Reading an antibody interface on a FeoA family protein

A phenylalanine sits in a loop of our target, the only aromatic residue in a site otherwise rich in glutamates and aliphatic side chains. The target is a FeoA family protein from Planctomycetaceae, and the binder is an antibody Fv.

The target sequence is MNASLNDLRPGESAVITEIEGTDAISVRLMELGLFEGETIAMRGAAPLGDPREFLIGGTRVSLRRNESARVQIRRDA

The starting Fv is VH: QVQLQESGPGLVKPSETLSLTCAVSGHSISSRYYWGWIRQPPGRGLEWIGSINHSGSTYTNPSLKSRATISVDTSKNQFSLKLNSVTAADTAVYYCARDKRSLRKIDYWGQGTLVTVSS VL: DIQLTQSPSFLSASVGDRVTIICRASQGSSLLSAWYQQKPGKAPKLLIYAVSRLHSGVPSRFSGSGSGTEFTLTISSLQPEDFATYYCQQFYNDLFTFGQGTKVEIK

Folding the sequences together gives this model.
């Protein structure tokens, strides 16, 4: 099942399988520590629903939907 | 295991077309990878030529774009390079490789094939 | 287009030495960088990508770091199998660019 990070609900975790694109957004994602093979967890969203907070490698990161849409995941079954 | 194997003529005359094929095994040519060509003149460094995905979308080194054509045949799990109007400067070991550009790396390489441009 | 300059182009070292190779890019970010090892007659082998991430199977004596447009490869204790040529690589505007190489030879 191909899913993006936007599909992850609060309390769920997934493994990153790919980061799409070769532009500034993809560079920013790598700067925040998002790479293939890393486990990422959804924590919640800001009061307006965006940005959303995730946990990766013990670090909290905030991503907007256009950024997290670039992150392909494989959910834990 | 992903394996890549170059094939093609080892000798090409000046002004003719260099033509190489890379057979991919252990992995399907897929939408999330590009497949690339890199060359290395004897005793010199590496030069990326270009890369292609399964749909035919390509990136090509601007220095070679007017002469280089990369193609893919998904039914044979192969991709190819044609380099037109070659000169002695095109003498090199040619590698095919897997281009994981989402991570900015080239992670699997063929063993290389020497192509000599000589009369 | 970017330009990559590796230094040194050549170094002579003994087994057990600490070796550092530097690569400077004219543009781009060190996070877009990788390092390759090439032994005579063989294809290059990926060592490090995304400035500091070890490729699978690469010994931990290899490490990478970088800041701005400069990035380094370090071998903490040189082993006999590490005598090779090392290439840095940058990715910028969808193009791969390689440094000119650093040949590491036994002293």
């Amino acid at each position: 099942m191909n899913a993006s990070l936007n599909d992850l609900r609060p309390g769920e975790s997934a493994v990153i399988t790919e980061i799409e694109g070769t532009d500034a957004i993809s560079v920013r994602l790598m700067e925040l520590g998002l790479f293939e093979g890393e486990t990422i967890a959804m924590r919640g969203a800001a009061p307006l629903g965006d940005p959303r907070e995730f946990l990766i490698g013990g670090t909290r990161v905030s991503l907007r939907r256009n950024e997290s849409a670039r992150v392909q995941i494989r959910r834990d079954a | 295991q992903v394996q890549l194997q170059e094939s093609g003529p080892g000798l090409v005359k000046p002004s003719e077309t260099l033509s190489l094929t890379c057979a991919v095994s252990g992995h399907s040519i897929s939408s999330r990878y590009y497949w690339g060509w890199i060359r290395q003149p004897p005793g010199r460094g590496l030069e990326w030529i270009g890369s292609i995905n399964h749909s035919g979308s390509t990136y090509t080194n601007p220095s070679l774009k007017s002469r280089a054509t990369i193609s893919v045949d998904t039914s044979k799990n192969q991709f190819s390079l044609k380099l037109n109007s070659v000169t002695a400067a095109d003498t090199a070991v040619y590698y095919c490789a897997r281009d994981k550009r989402s991570l900015r790396k080239i992670d699997y390489w063929g063993q290389g094939t020497l192509v000599t441009v000589s009369s | 287009d970017i330009q990559l300059t590796q230094s040194p182009s050549f170094l002579s070292a003994s087994v057990g030495d600490r070796v550092t190779i530097i690569c400077r890019a004219s543009q781009g970010s060190s996070l877009l960088s990788a390092w390759y090892q090439q032994k005579p007659g063989k294809a290059p082998k990926l060592l490090i990508y995304a400035v500091s991430r070890l490729h699978s199977g690469v010994p931990s004596r290899f490490s990478g770091s970088g800041s701005g447009t400069e990035f380094t490869l370090t071998i903490s204790s040189l082993q006999p199998e590490d005598f090779a040529t090392y290439y840095c690589q940058q990715f910028y505007n969808d193009l791969f660019t390689f440094g000119q190489g650093t040949k590491v030879e036994i002293k």

HC and LC mark the binder's heavy and light chains, each numbered sequentially, and residues without either label belong to the target. All the structures and binding outcomes here come from computation, and none is measured. Each variant is compared with the parent sequence, the best design up to that point.

We begin in CDR-H3 with HC L103K, where the leucine only grazes M30, F35 and E36. The variant ranks worse. It has no reliably modelled pose, but a charged amine may be unwelcome beside methionine and phenylalanine, even with a glutamate nearby.

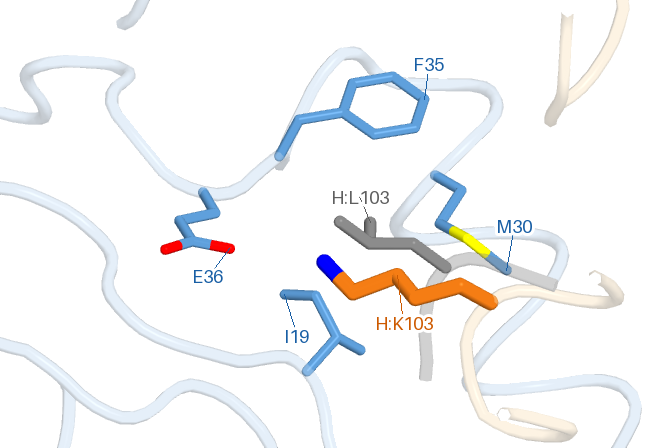
HC L103K near I19, M30, F35 and E36, with the old side chain gray, the new one orange and target residues blue. Dashes in these pictures mark polar contacts in a single prediction; the text goes by what most predictions agree on, which may be fewer bonds.

In CDR-L3, LC F91D replaces a ring that rests against T22. This also ranks worse, and the complex cannot be placed with confidence. Aspartate probably gives up useful packing while bringing negative charge toward an acidic loop.

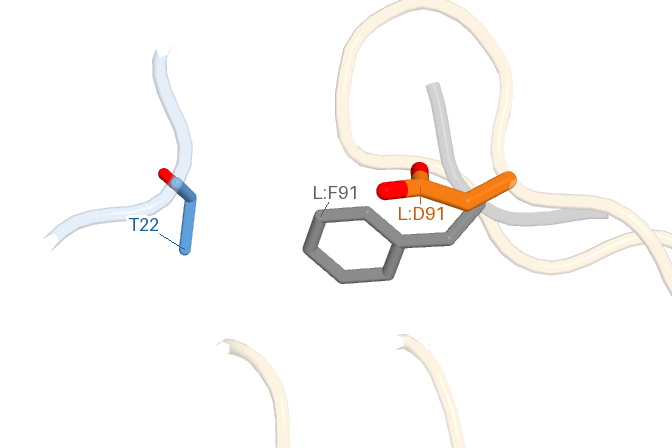
LC F91D beside T22.

HC S102N changes a CDR-H3 serine that lightly brushes E18, I19 and M30. The variant ranks better and becomes the parent sequence. Asparagine hydrogen bonds to E18 and to the backbone of I19, so its longer amide seems to reach partners on this strand that serine cannot.

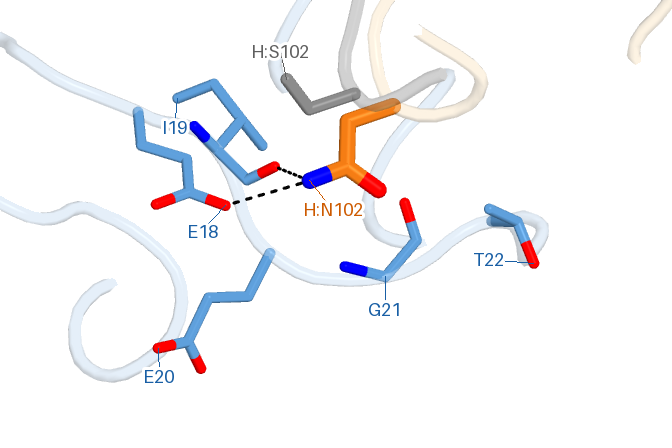
HC S102N with the target stretch from E18 to T22.

Next door, HC R101S shortens an arginine that packs against T22. The result ranks far worse, with no dependable pose. The long side chain may matter both for covering T22 and for its positive charge near an acidic surface.

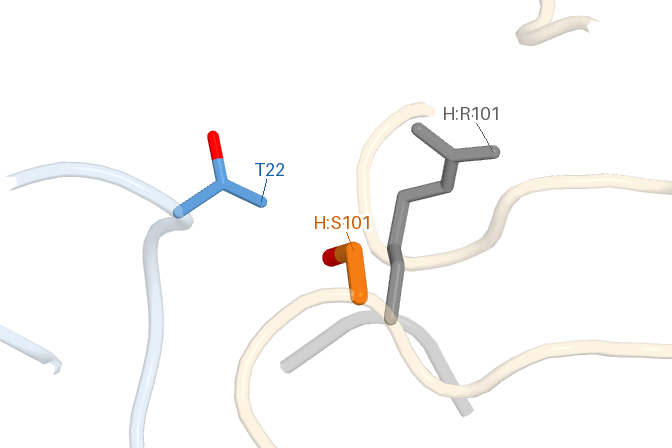
HC R101S beside T22.

With HC L103W we return to the leucine that skims M30, F35 and E36. It ranks far better, and we carry it forward. Tryptophan packs against I16, E18, I19, M30, F35 and E36, and hydrogen bonds to E18. HC N102 also gains packing on E18, while HC R32 loses a salt bridge to it. The indole probably suits this spot because it combines a broad nonpolar face with an NH donor.

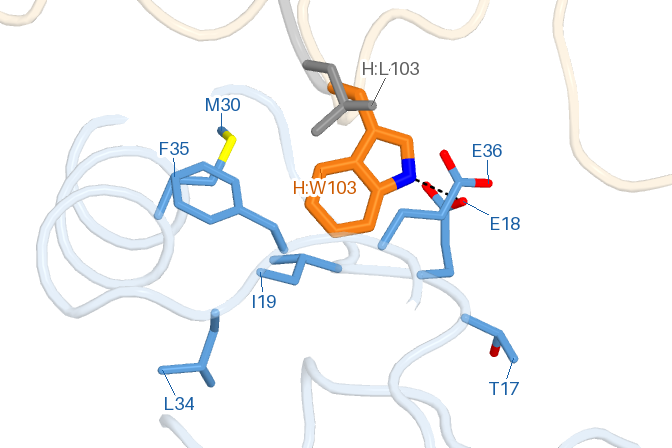
HC L103W among T17, E18, I19, M30, L34, F35 and E36.

LC D94H replaces a CDR-L3 aspartate that hydrogen bonds to T22. The variant ranks far worse. Histidine hardly meets T22, and its bulkier ring may fit poorly here, though the contacts do not account for so large a drop.

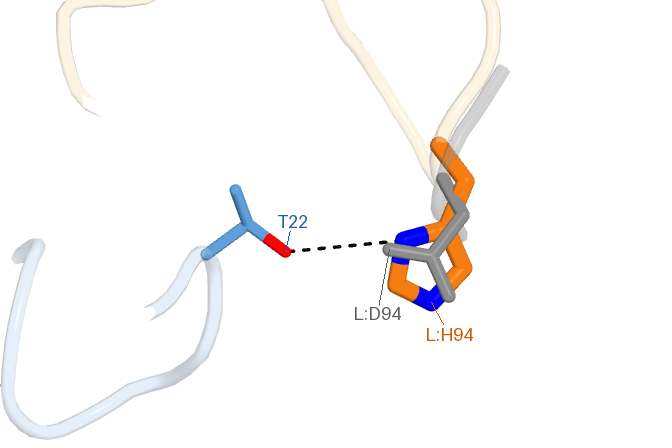
LC D94H beside T22.

In CDR-L2, LC R53N alters an arginine that lies against F35 and forms a salt bridge with E38. The ranking is about the same, so arginine stays. Asparagine keeps the F35 packing without the salt bridge, suggesting that this charge pair adds little.

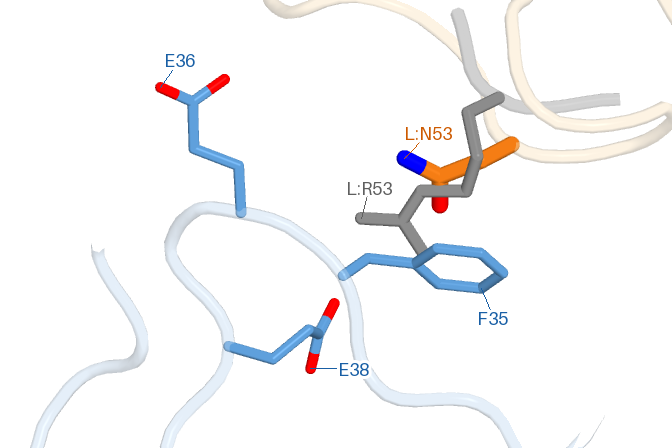
LC R53N near F35, E36 and E38.

HC W103Y exchanges the indole, with its broad packing and hydrogen bond to E18, for another aromatic ring. This ranks far worse. Tyrosine still packs on E18, I19, M30 and F35 and hydrogen bonds to the backbone of I19 and E36, while LC Y49 gains packing on F35. However, the packing on I16 and E36 and the bond to E18 are gone. I infer that the site is particular about ring shape and donor position.

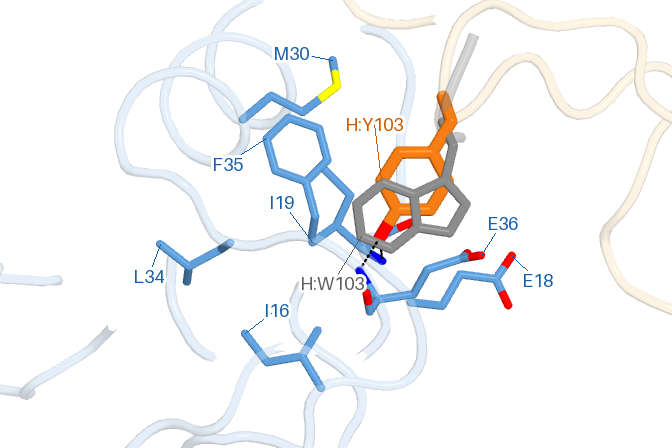
HC W103Y among I16, E18, I19, M30, L34, F35 and E36.

Now we take HC R104Y/LC Y49T/LC R53G together. HC R104, in CDR-H3, hydrogen bonds to S26 and the backbone of G21 and D23, and packs on T22 and M30. The framework residue LC Y49 grazes F35 and E36, and LC R53 holds F35 and E38. The combination ranks far worse. The new tyrosine keeps the arginine's packing but none of its hydrogen bonds, and neither new LC residue makes steady contact. HC W103 trades its bond to E18 for packing and a backbone bond at T17, and HC R32 regains its E18 salt bridge. Losing the arginine's bonds plausibly hurts, but we cannot separate the replacements.

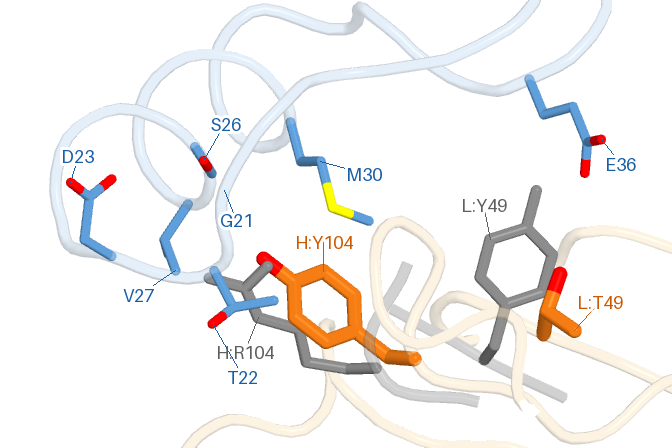
HC R104Y/LC Y49T with G21, T22, D23, S26, V27, M30 and E36.

HC R104G/LC R53N/LC F91R changes the same two arginines, along with the phenylalanine against T22. Again the variant ranks far worse, and no trustworthy pose emerges. Since LC R53N alone makes little difference, suspicion falls on the other two replacements, both at residues that contact T22.

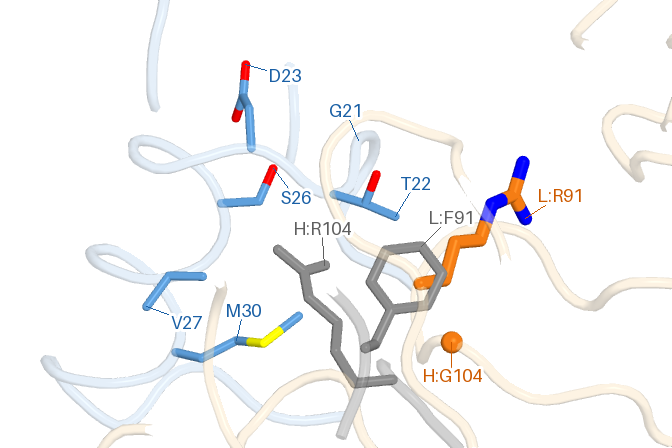
HC R104G/LC F91R with G21, T22, D23, S26, V27 and M30.

HC W103L/K105H/I106L stays within CDR-H3. The tryptophan packs broadly, the lysine forms a salt bridge with E36, and the isoleucine has no steady contact. This set ranks far worse and leaves the pose uncertain. Returning to leucine undoes a large predicted gain, which may be explanation enough, though the other replacements could contribute.

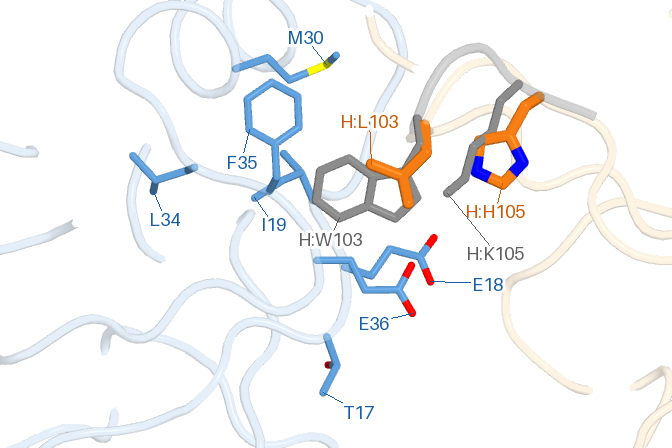
HC W103L/K105H near T17, E18, I19, M30, L34, F35 and E36.

HC Y59D/LC S30L/LC V51N spans CDR-H2, CDR-L1 and CDR-L2. Of the old residues only the serine touches the target steadily, at V27. The variant ranks better, and all three replacements enter the parent sequence. Leucine packs on both A24 and V27, the other two still make no steady contact, and LC D94 loses its hydrogen bond to T22. Added nonpolar packing on the helix is a reasonable explanation, but no variant tests it alone.

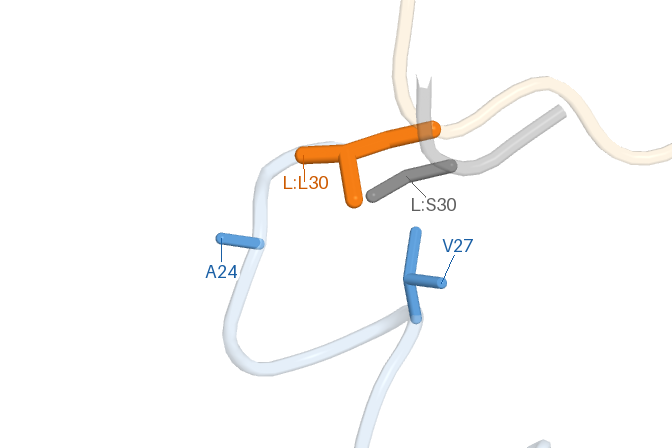
LC S30L beside A24 and V27.

In CDR-H1, HC R32K replaces an arginine that now forms a salt bridge with E20. It ranks about level with the parent sequence, which we keep. Lysine makes no lasting contact, so this salt bridge also looks dispensable.

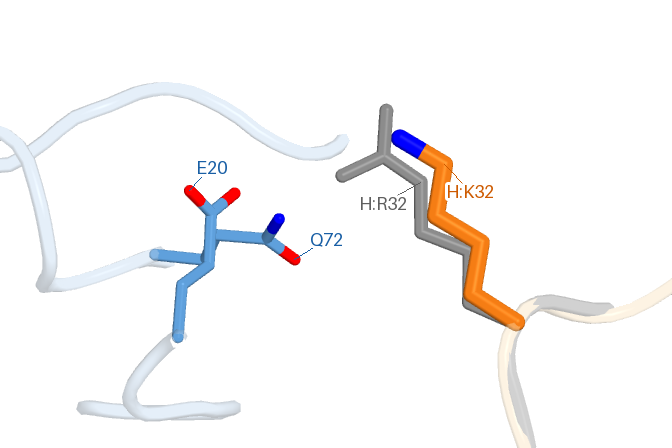
HC R32K near E20 and Q72.

LC Y49K changes the framework tyrosine that just brushes F35 and E36. The variant ranks far worse, without a convincing pose. Such light contact does not explain the drop, although the ring may support the neighboring loops in a way lysine cannot.

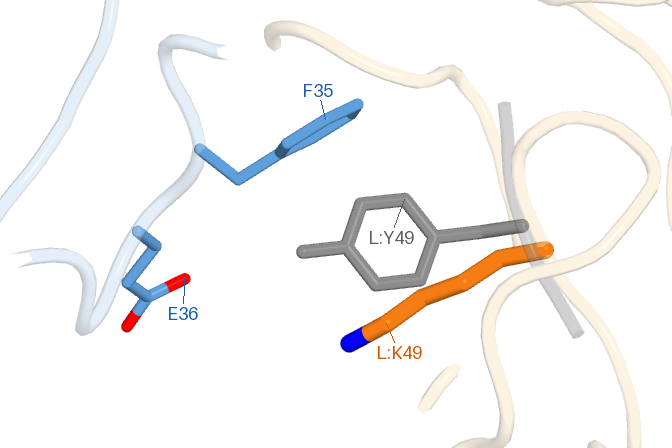
LC Y49K near F35 and E36.

HC W103A cuts the tryptophan lying between E18, M30 and F35 down to a methyl group. It ranks worse. Alanine only grazes M30, HC N102 loses its packing and backbone bond at I19, and LC Y49 gains packing on F35. The indole may therefore also help position its neighbor. The drop is smaller than with tyrosine in the earlier parent sequence, so contact area alone is unlikely to explain this position.

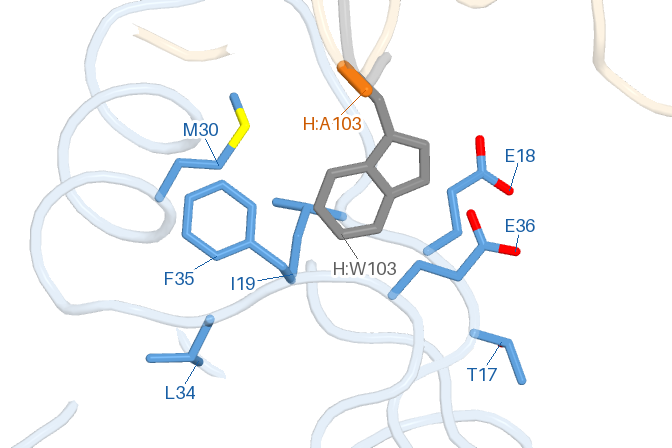
HC W103A among T17, E18, I19, M30, L34, F35 and E36.

The best design overall carries HC Y59D/S102N/L103W and LC S30L/V51N. It ranks far better than the start, and its interface is predicted with confidence.

Its sequence is VH: QVQLQESGPGLVKPSETLSLTCAVSGHSISSRYYWGWIRQPPGRGLEWIGSINHSGSTDTNPSLKSRATISVDTSKNQFSLKLNSVTAADTAVYYCARDKRNWRKIDYWGQGTLVTVSS VL: DIQLTQSPSFLSASVGDRVTIICRASQGSLLLSAWYQQKPGKAPKLLIYANSRLHSGVPSRFSGSGSGTEFTLTISSLQPEDFATYYCQQFYNDLFTFGQGTKVEIK

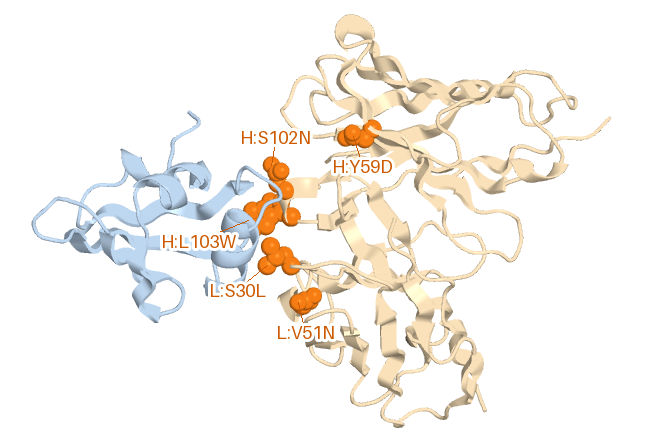
The whole final complex, with the target pale blue, the binder pale orange and side chains that differ from the start as orange spheres.

So what does this target want? The predictions favor an interface centered on CDR-H3, with tryptophan at HC 103 spanning I16, I19, M30 and F35, and asparagine at HC 102 bonding to E18 and the I19 backbone. Around T22 they favor keeping arginine at HC 101, phenylalanine at LC 91 and aspartate at LC 94. Arginine at HC 104 and leucine at LC 30 also look useful, though both are tested only in combinations. HC K100 and HC K105 pair with E36, but their separate worth is unknown, and the salt bridges from HC R32 and LC R53 appear optional.

The predictions argue against shrinking the residues around T22, putting lysine at HC 103 or LC 49, and treating tyrosine as a stand-in for the tryptophan. Acidic as this site is, it seems to ask first for close-fitting packing and well-placed hydrogen bond donors.